# Reading the Interface Between an Antibody and FeoA

The surface we are looking at takes in both ends of the target chain, along with neighboring stretches of helix and strand. It belongs to a FeoA family protein from Aminobacterium, and the binder covering it is an antibody Fv. All structures and binding effects here are computed estimates, with none tested by experiment.

Here is the target: MMPLSFVREGAVVKVENLAGGMSFRKRMAELGLLPGSVFTVLRTGGGPFLLKIGETRLALGQGVGNRIFVREI

And here is the starting design: VH: QVQLVQSGAEVKKPGASVKVSCKAFGYTFTAALIHWVRQAPGQGLEWVGWIFPNVGYTNYAQKFQGRVTMTRDTSISTAYMELSRLRSDDTAVYYCARVEFPTRAMDIWGQGTMVTVSS VL: DIQMTQSPSSVSASVGDRVTIACRASESVKEKLNWYQQRPGKAPQLLIYAASNLQSGVPSRFSGSGSGTDFTLTINSLQPEDFATYYCQQNSSSYDTFGGGTKLEIK

In silico complex, binder last:
């Protein structure tokens, strides 16, 4: 398990946990980022994280990405 | 130079707690994980857990859940591991180690802290 | 937890020999397997990460191979400083685990 910031571009990952309170967890749930969710990391490094969940692309700020803990699958 | 410097040896009685410190030098403390690994005398390496200093998130091995607490102070680039309700089989050298991208392996280790638990 | 089994537990060899050390995982860890060297009385040091990548500063006589469940560390032309204990470690699951170690002794 690792922070999202440690994931290489192109990796497929599964959400293991979120580091935040109820407000943060609710916001992530609304984006489809729950424990068990699977997505592809399209871009990391220096800027926003770009993710792909199905056909949807999602941009996350650096601070948000450091609160998402994943496993590569 | 990148290094991790740990606190000195400790002697404790059963039932006590111990808190080991690990001070980081030469890299961005909040950008890497700090793992804790112990080694009983004459034995192999045992993973205790890690902390992500950026947000303070912790991940503990199941064996230590409920007895270990990992913390950090980012203002002094220092990680801590506290182990409570000590018993004689907790006698070991306790190491801290850095894990960062891209290796995601323990690439820098502290010198180790001997913790002896005896009655 | 993923169990890591190393073999042999110890090996005797001479300077100049080629030695191989095996590590087996109880389930696939893909390439997420690291190797460490620990000299007597010292902290471990990273040799190899992600199964086959040589850490900076590690001599080229060390190499790693394997993926999934079966991994090998190879040391070509042993040097006096290579007599140590070697550990594999997986970082695939939510919990890291080490192998039991392989002690390499001078013959």
């Amino acid at each position: 398990m690792m922070p999202l910031s440690f994931v290489r571009e192109g990796a497929v990952v599964k959400v293991e946990n979120l580091a935040g309170g109820m407000s943060f967890r609710k916001r992530m749930a609304e984006l489809g980022l729950l424990p068990g969710s699977v997505f592809t990391v399209l871009r990391t490094g220096g800027g926003p994280f770009l993710l792909k969940i199905g056909e949807t692309r999602l941009a996350l700020g650096q601070g948000v990405g450091n609160r998402i803990f994943v496993r590569e699958i | 130079q990148v290094q991790l410097v740990q606190s000195g040896a400790e002697v404790k009685k059963p039932g006590a707690s111990v808190k080991v410190s690990c001070k980081a030098f030469g890299y961005t403390f909040t950008a890497a994980l700090i793992h804790w690994v112990r080694q009983a005398p004459g034995q192999g390496l045992e993973w205790v857990g890690w902390i992500f200093p950026n947000v303070g998130y912790t991940n503990y091995a199941q064996k230590f859940q409920g007895r270990v607490t990992m913390t950090r102070d980012t203002s002094i680039s220092t990680a801590y591991m506290e182990l409570s309700r000590l018993r004689s089989d907790d006698t070991a050298v306790y190491y801290c180690a850095r894990v960062e991208f891209p290796t995601r392996a323990m690439d820098i280790w502290g010198q180790g802290t001997m913790v002896t638990v005896s009655s | 937890d993923i169990q890591m089994t190393q073999s042999p537990s110890s090996v005797s060899a001479s300077v100049g020999d080629r030695v191989t050390i095996a590590c087996r995982a109880s389930e696939s860890v893909k390439e997420k397997l690291n190797w460490y060297q620990q000299r007597p009385g010292k902290a471990p040091q990273l040799l190899i990460y992600a199964a086959s990548n040589l850490q900076s500063g590690v001599p080229s006589r060390f190499s790693g191979s394997g993926s999934g469940t079966d991994f090998t560390l190879t040391i070509n032309s042993l040097q006096p400083e290579d007599f140590a204990t070697y550990y594999c470690q997986q970082n695939s699951s939510s919990y890291d685990t080490f192998g039991g170690g392989t002690k390499l002794e001078i013959k």

Binder residues are marked HC for heavy chain or LC for light chain, and unmarked residues are the target's. Numbering is sequential along each chain. We compare each trial with the baseline, the best design so far, and carry replacements forward only where I say so.

## The heavy chain over F6 and F69

Trial 1 is HC F52P, in CDR-H2, where the phenylalanine rests against P3, N66 and F69. The replacement is predicted to impair binding severely. No reliable complex emerges, probably because proline removes a broad ring and also constrains the backbone.

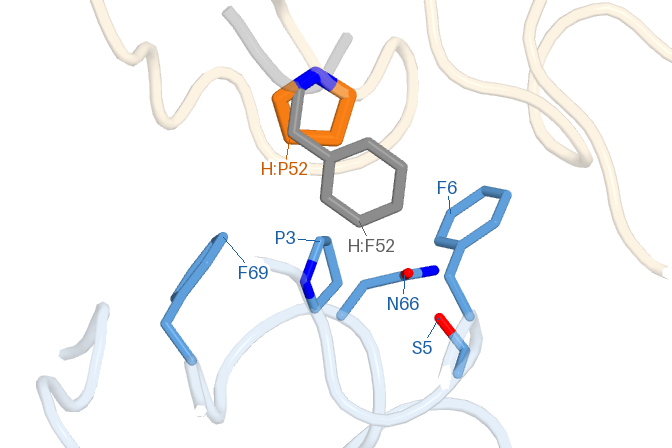
HC F52P, with the old side chain in gray, the new one in orange, and target P3, S5, F6, N66 and F69 in blue. These views use one predicted model apiece and draw its polar contacts as dashes; the text goes by what most predictions agree on, which may be fewer bonds.

Trial 2 is HC R104E, in CDR-H3. The arginine touches M2, hydrogen-bonds to the F6 backbone and forms a salt bridge with E72, while sitting near the positive R8. Predicted binding is about unchanged. Glutamate keeps only the M2 contact, and LC K30 now packs against I73. Relief from repulsion may offset the lost bonds.

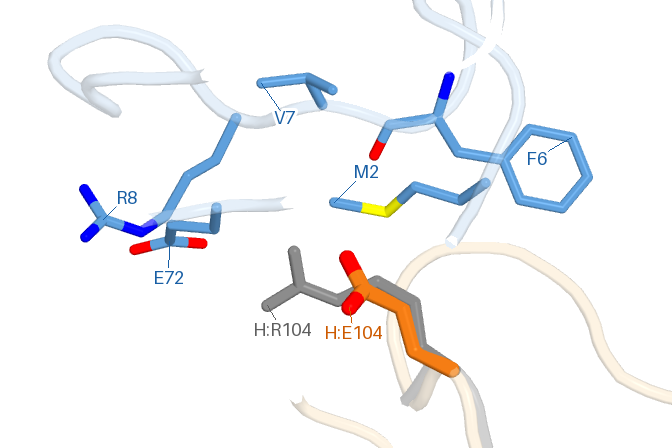
HC R104E beside target M2, F6, R8 and E72.

Trial 3, HC W50R, replaces a CDR-H2 tryptophan lying against M1 and F69. It underperforms badly in silico. There is no dependable pose to inspect, but a charged group is presumably a poor substitute for a flat ring between nonpolar neighbors.

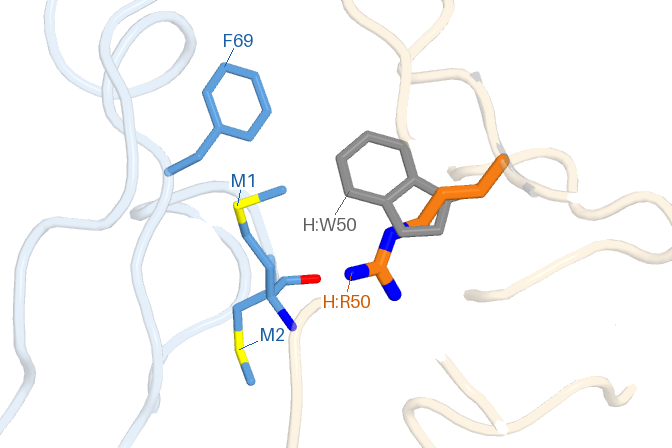
HC W50R laid onto the earlier design's pose, with target M1, M2 and F69.

Trial 4, HC F52L, returns to the ring that meets P3, N66 and F69. This is predicted to impair binding greatly, and the binder's placement becomes uncertain. Leucine is hydrophobic too, so the ring's size and shape seem to matter.

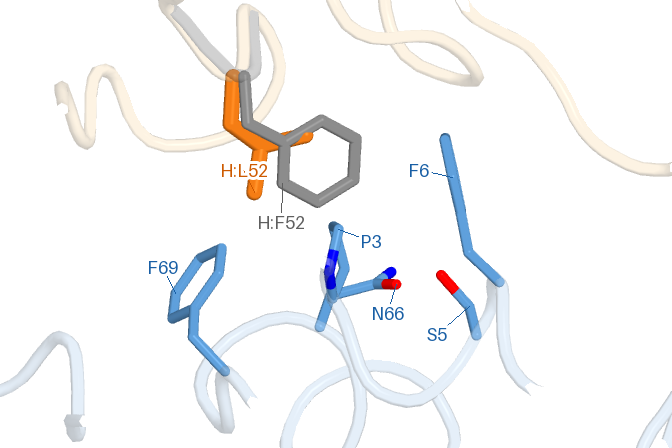
HC F52L laid onto the earlier design's pose, with target P3, F6, N66 and F69.

## Around N17, P3 and M1

Trial 5 is HC Y57F. This CDR-H2 tyrosine lies across N17, A19 and F69 and hydrogen-bonds to N17. The variant outperforms the baseline in silico and takes its place. Phenylalanine preserves the packing without the hydrogen bond, which perhaps never repays the cost of taking a hydroxyl out of water.

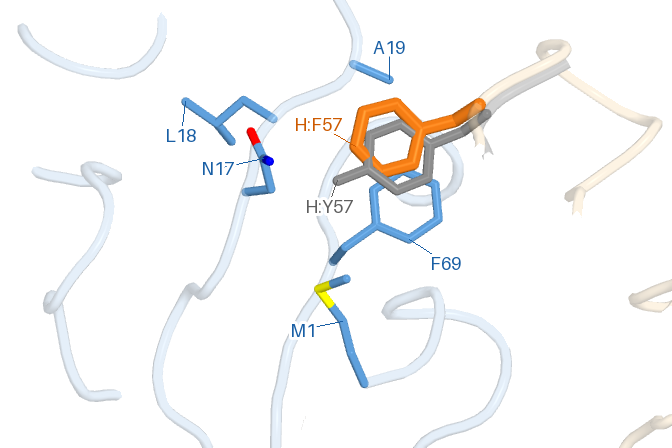
HC Y57F facing target N17, A19 and F69.

Trial 6, HC L33V, shortens a CDR-H1 side chain that contacts P3 and F6. It is predicted to impair binding sharply. No convincing bound arrangement remains; valine, which branches nearer the backbone, may not reach this patch.

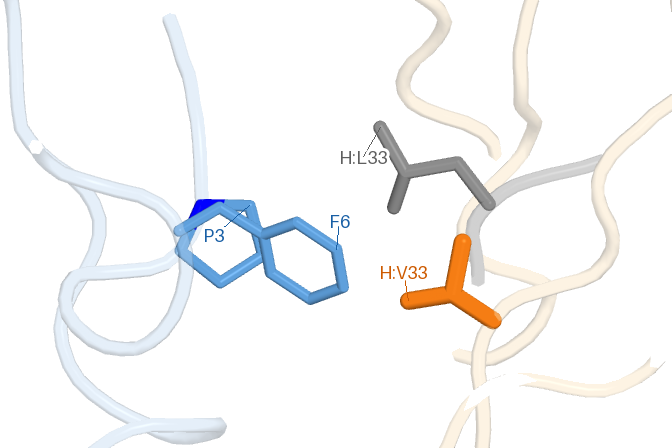
HC L33V with target P3 and F6.

Trial 7 applies HC W50R to the baseline carrying HC F57, where the tryptophan still meets M1 and F69. It underperforms by a wide margin in silico, again without a trustworthy pose. The apparent need for that ring persists.

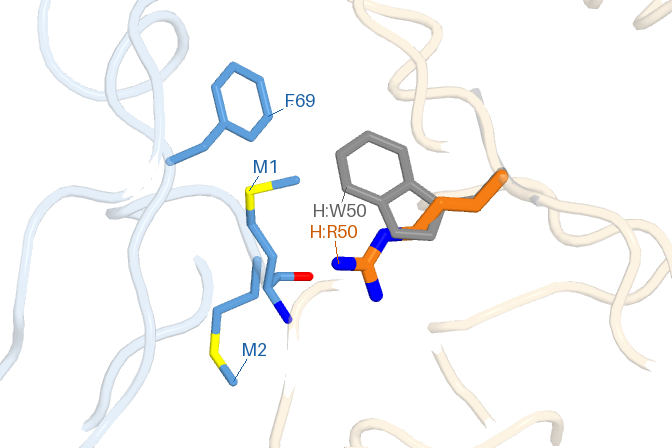
HC W50R superimposed on the earlier design's pose, near target M1, M2 and F69.

## The strands and CDR-L3

Trial 8 combines HC F57Q/F101W/R104V with LC S93W. Beforehand, HC F57 covers N17, A19 and F69, and HC F101 in CDR-H3 meets F6 and R8. HC R104 touches M2 and F6 and hydrogen-bonds to the F6 backbone, while LC S93 in CDR-L3 bonds to M1, backbone to backbone.

The combination performs about like the baseline in silico. HC Q57 loses N17, HC W101 loses R8, and HC V104 keeps only M2. Meanwhile LC W93 retains its backbone bond and reaches R71, and HC F52 picks up F6. Gains may balance losses, though we cannot separate them.

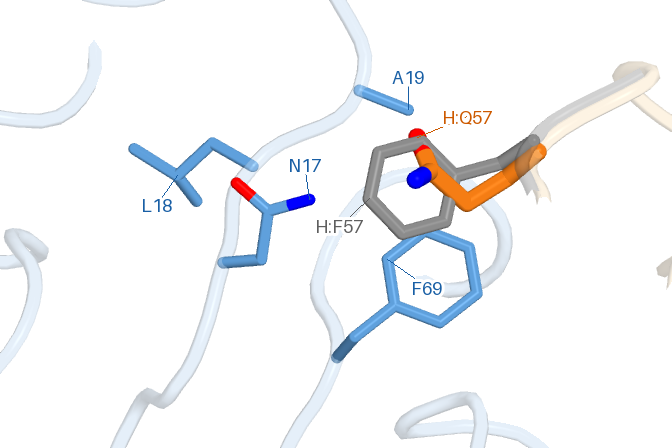
HC F57Q with target N17, L18, A19 and F69.

Trial 9 is LC S94T, at a CDR-L3 serine that hydrogen-bonds to E16. It is predicted to improve binding and joins the baseline. Threonine keeps that bond and also touches M1, so its extra methyl group likely adds useful nonpolar contact.

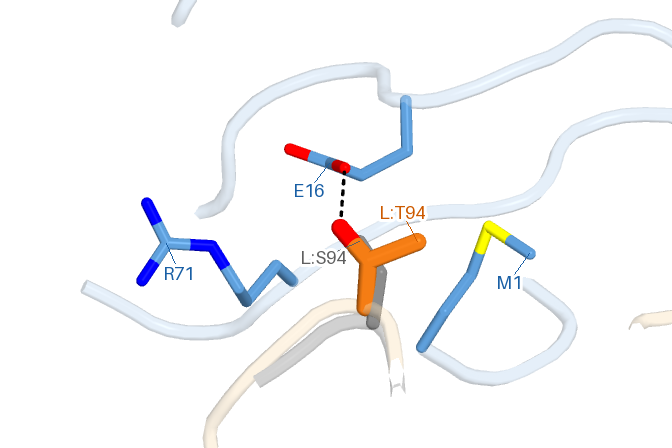
LC S94T among target M1, E16 and R71.

## CDR-H2 and the N66 helix

Trial 10 is HC A32G/N54R/F57Y/N59S. HC A32 in CDR-H1 grazes F6. In CDR-H2, HC N54 meets N66, HC F57 covers N17, A19 and F69, and HC N59 touches M1. The set underperforms heavily in silico and cannot be placed with confidence. Restoring tyrosine undoes an earlier gain, and an arginine near R67 might be repelled, but no single cause is isolated.

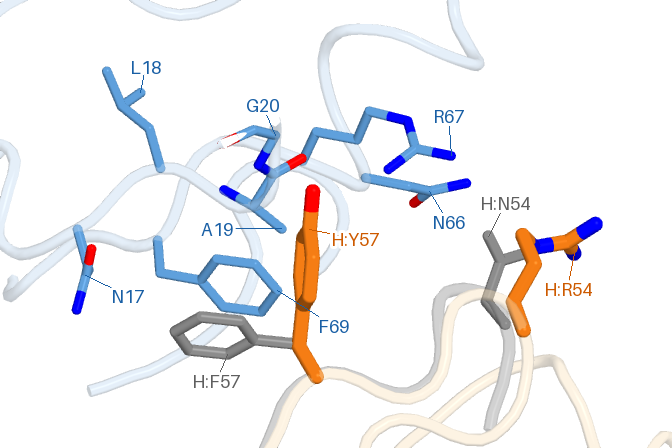
HC F57Y/N54R laid onto the earlier design's pose, with target N17, A19, N66, R67 and F69.

Trial 11 is HC A31W/W50V/V55Q/E100Y. HC A31 and HC E100 only brush F6, HC W50 lies against M1 and F69, and HC V55 meets N66 and R67. Together these replacements are predicted to impair binding drastically, leaving the pose unresolved. Losing HC W50 is a plausible cause, given the arginine results there, although the other replacements may contribute.

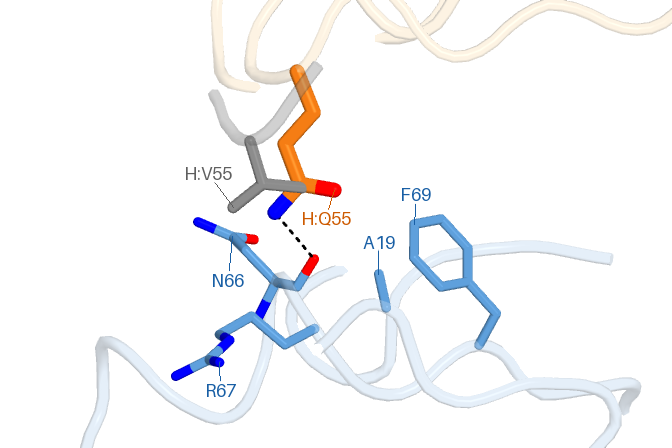
HC V55Q near target A19, N66, R67 and F69.

Trial 12, HC V55Y, changes just that valine against N66 and R67. In silico, it underperforms the baseline by a long way. Tyrosine keeps R67 but loses N66, and LC K32 ends up near the similarly charged R8. The bulky ring may be shifting the whole binder.

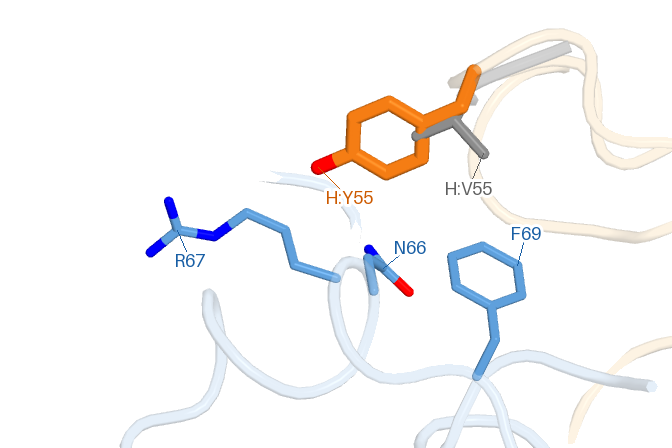
HC V55Y, with the old binder laid onto the new pose, beside target N66, R67 and F69.

Trial 13, HC F57R, replaces the ring over N17, A19 and F69. It is predicted to impair binding strongly. Arginine touches the same residues, so contacts alone do not explain this. Partly burying a charge may be the cost.

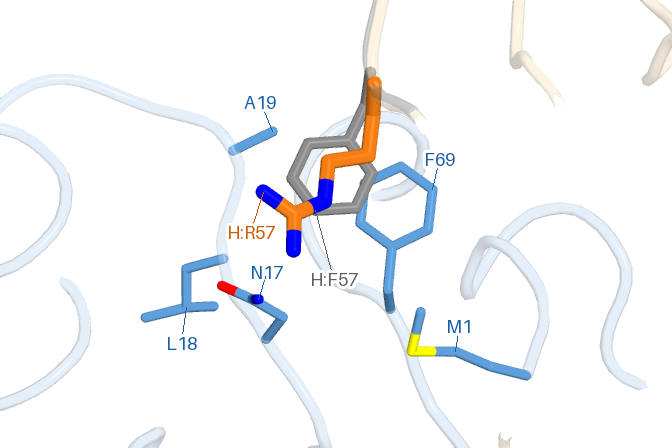
HC F57R against target N17, A19 and F69.

## The edges near F6 and E16

Trial 14 is HC A31R, at a CDR-H1 alanine that skims F6. Predicted binding stays about the same. Arginine makes equally little contact, which suggests that it has room to remain in solvent.

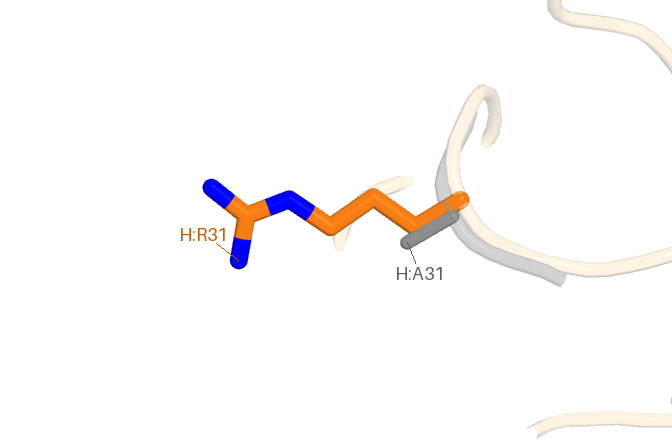
HC A31R, with no target residue close enough to be drawn.

Trial 15 combines HC E100V/F101K/R104I with LC T94I. HC E100 grazes F6, HC F101 packs against it, and HC R104 touches M2 and hydrogen-bonds to the F6 backbone. LC T94 meets M1 and hydrogen-bonds to E16.

This variant outperforms in silico and becomes the baseline. HC V100 still just brushes F6, while HC K101 trades F6 packing for a hydrogen bond to the S5 backbone. Both isoleucines give up hydrogen bonds, with HC I104 resting on M2 and F6, and LC I94 on M1 and E16. Better nonpolar coverage of the target's N-terminus may explain the gain, but the credit belongs to the set.

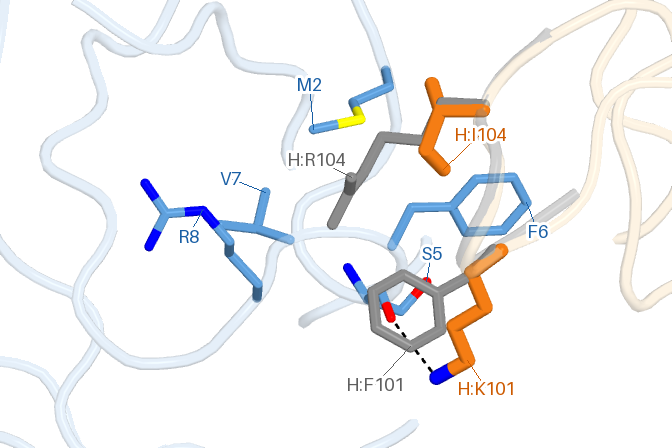
HC R104I/F101K with target M2, S5, F6, V7 and R8.

## The whole interface

The best design in this series carries HC Y57F/E100V/F101K/R104I and LC S94I. It far outperforms the start in silico, and its interface is modeled with confidence.

Here is its sequence: VH: QVQLVQSGAEVKKPGASVKVSCKAFGYTFTAALIHWVRQAPGQGLEWVGWIFPNVGFTNYAQKFQGRVTMTRDTSISTAYMELSRLRSDDTAVYYCARVVKPTIAMDIWGQGTMVTVSS VL: DIQMTQSPSSVSASVGDRVTIACRASESVKEKLNWYQQRPGKAPQLLIYAASNLQSGVPSRFSGSGSGTDFTLTINSLQPEDFATYYCQQNSSIYDTFGGGTKLEIK

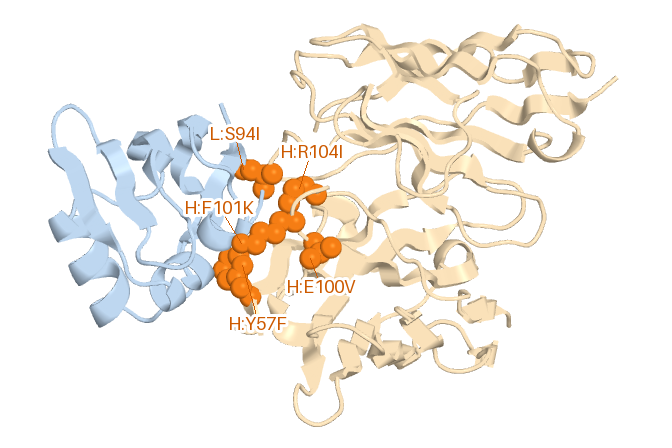
The whole final complex, with the target in pale blue, the binder in pale orange, and side chains that differ from the start as orange spheres.

So what does this target want? The predictions favor a nonpolar core over M1, P3, F6 and F69, built from HC W50, HC F52 and HC L33. Beside it, they prefer phenylalanine at HC 57 and compact valine at HC 55.

Around that core, they favor threonine over serine at LC 94 and, better still as a group, isoleucines at LC 94 and HC 104 with HC V100 and HC K101. The best model also retains the LC K32 salt bridge to E72 and the LC S93 backbone bond to M1, though no trial isolates their value.

The predictions argue against shrinking or reshaping the core side chains, placing arginine at HC 50 or HC 57, and putting a bulky tyrosine at HC 55.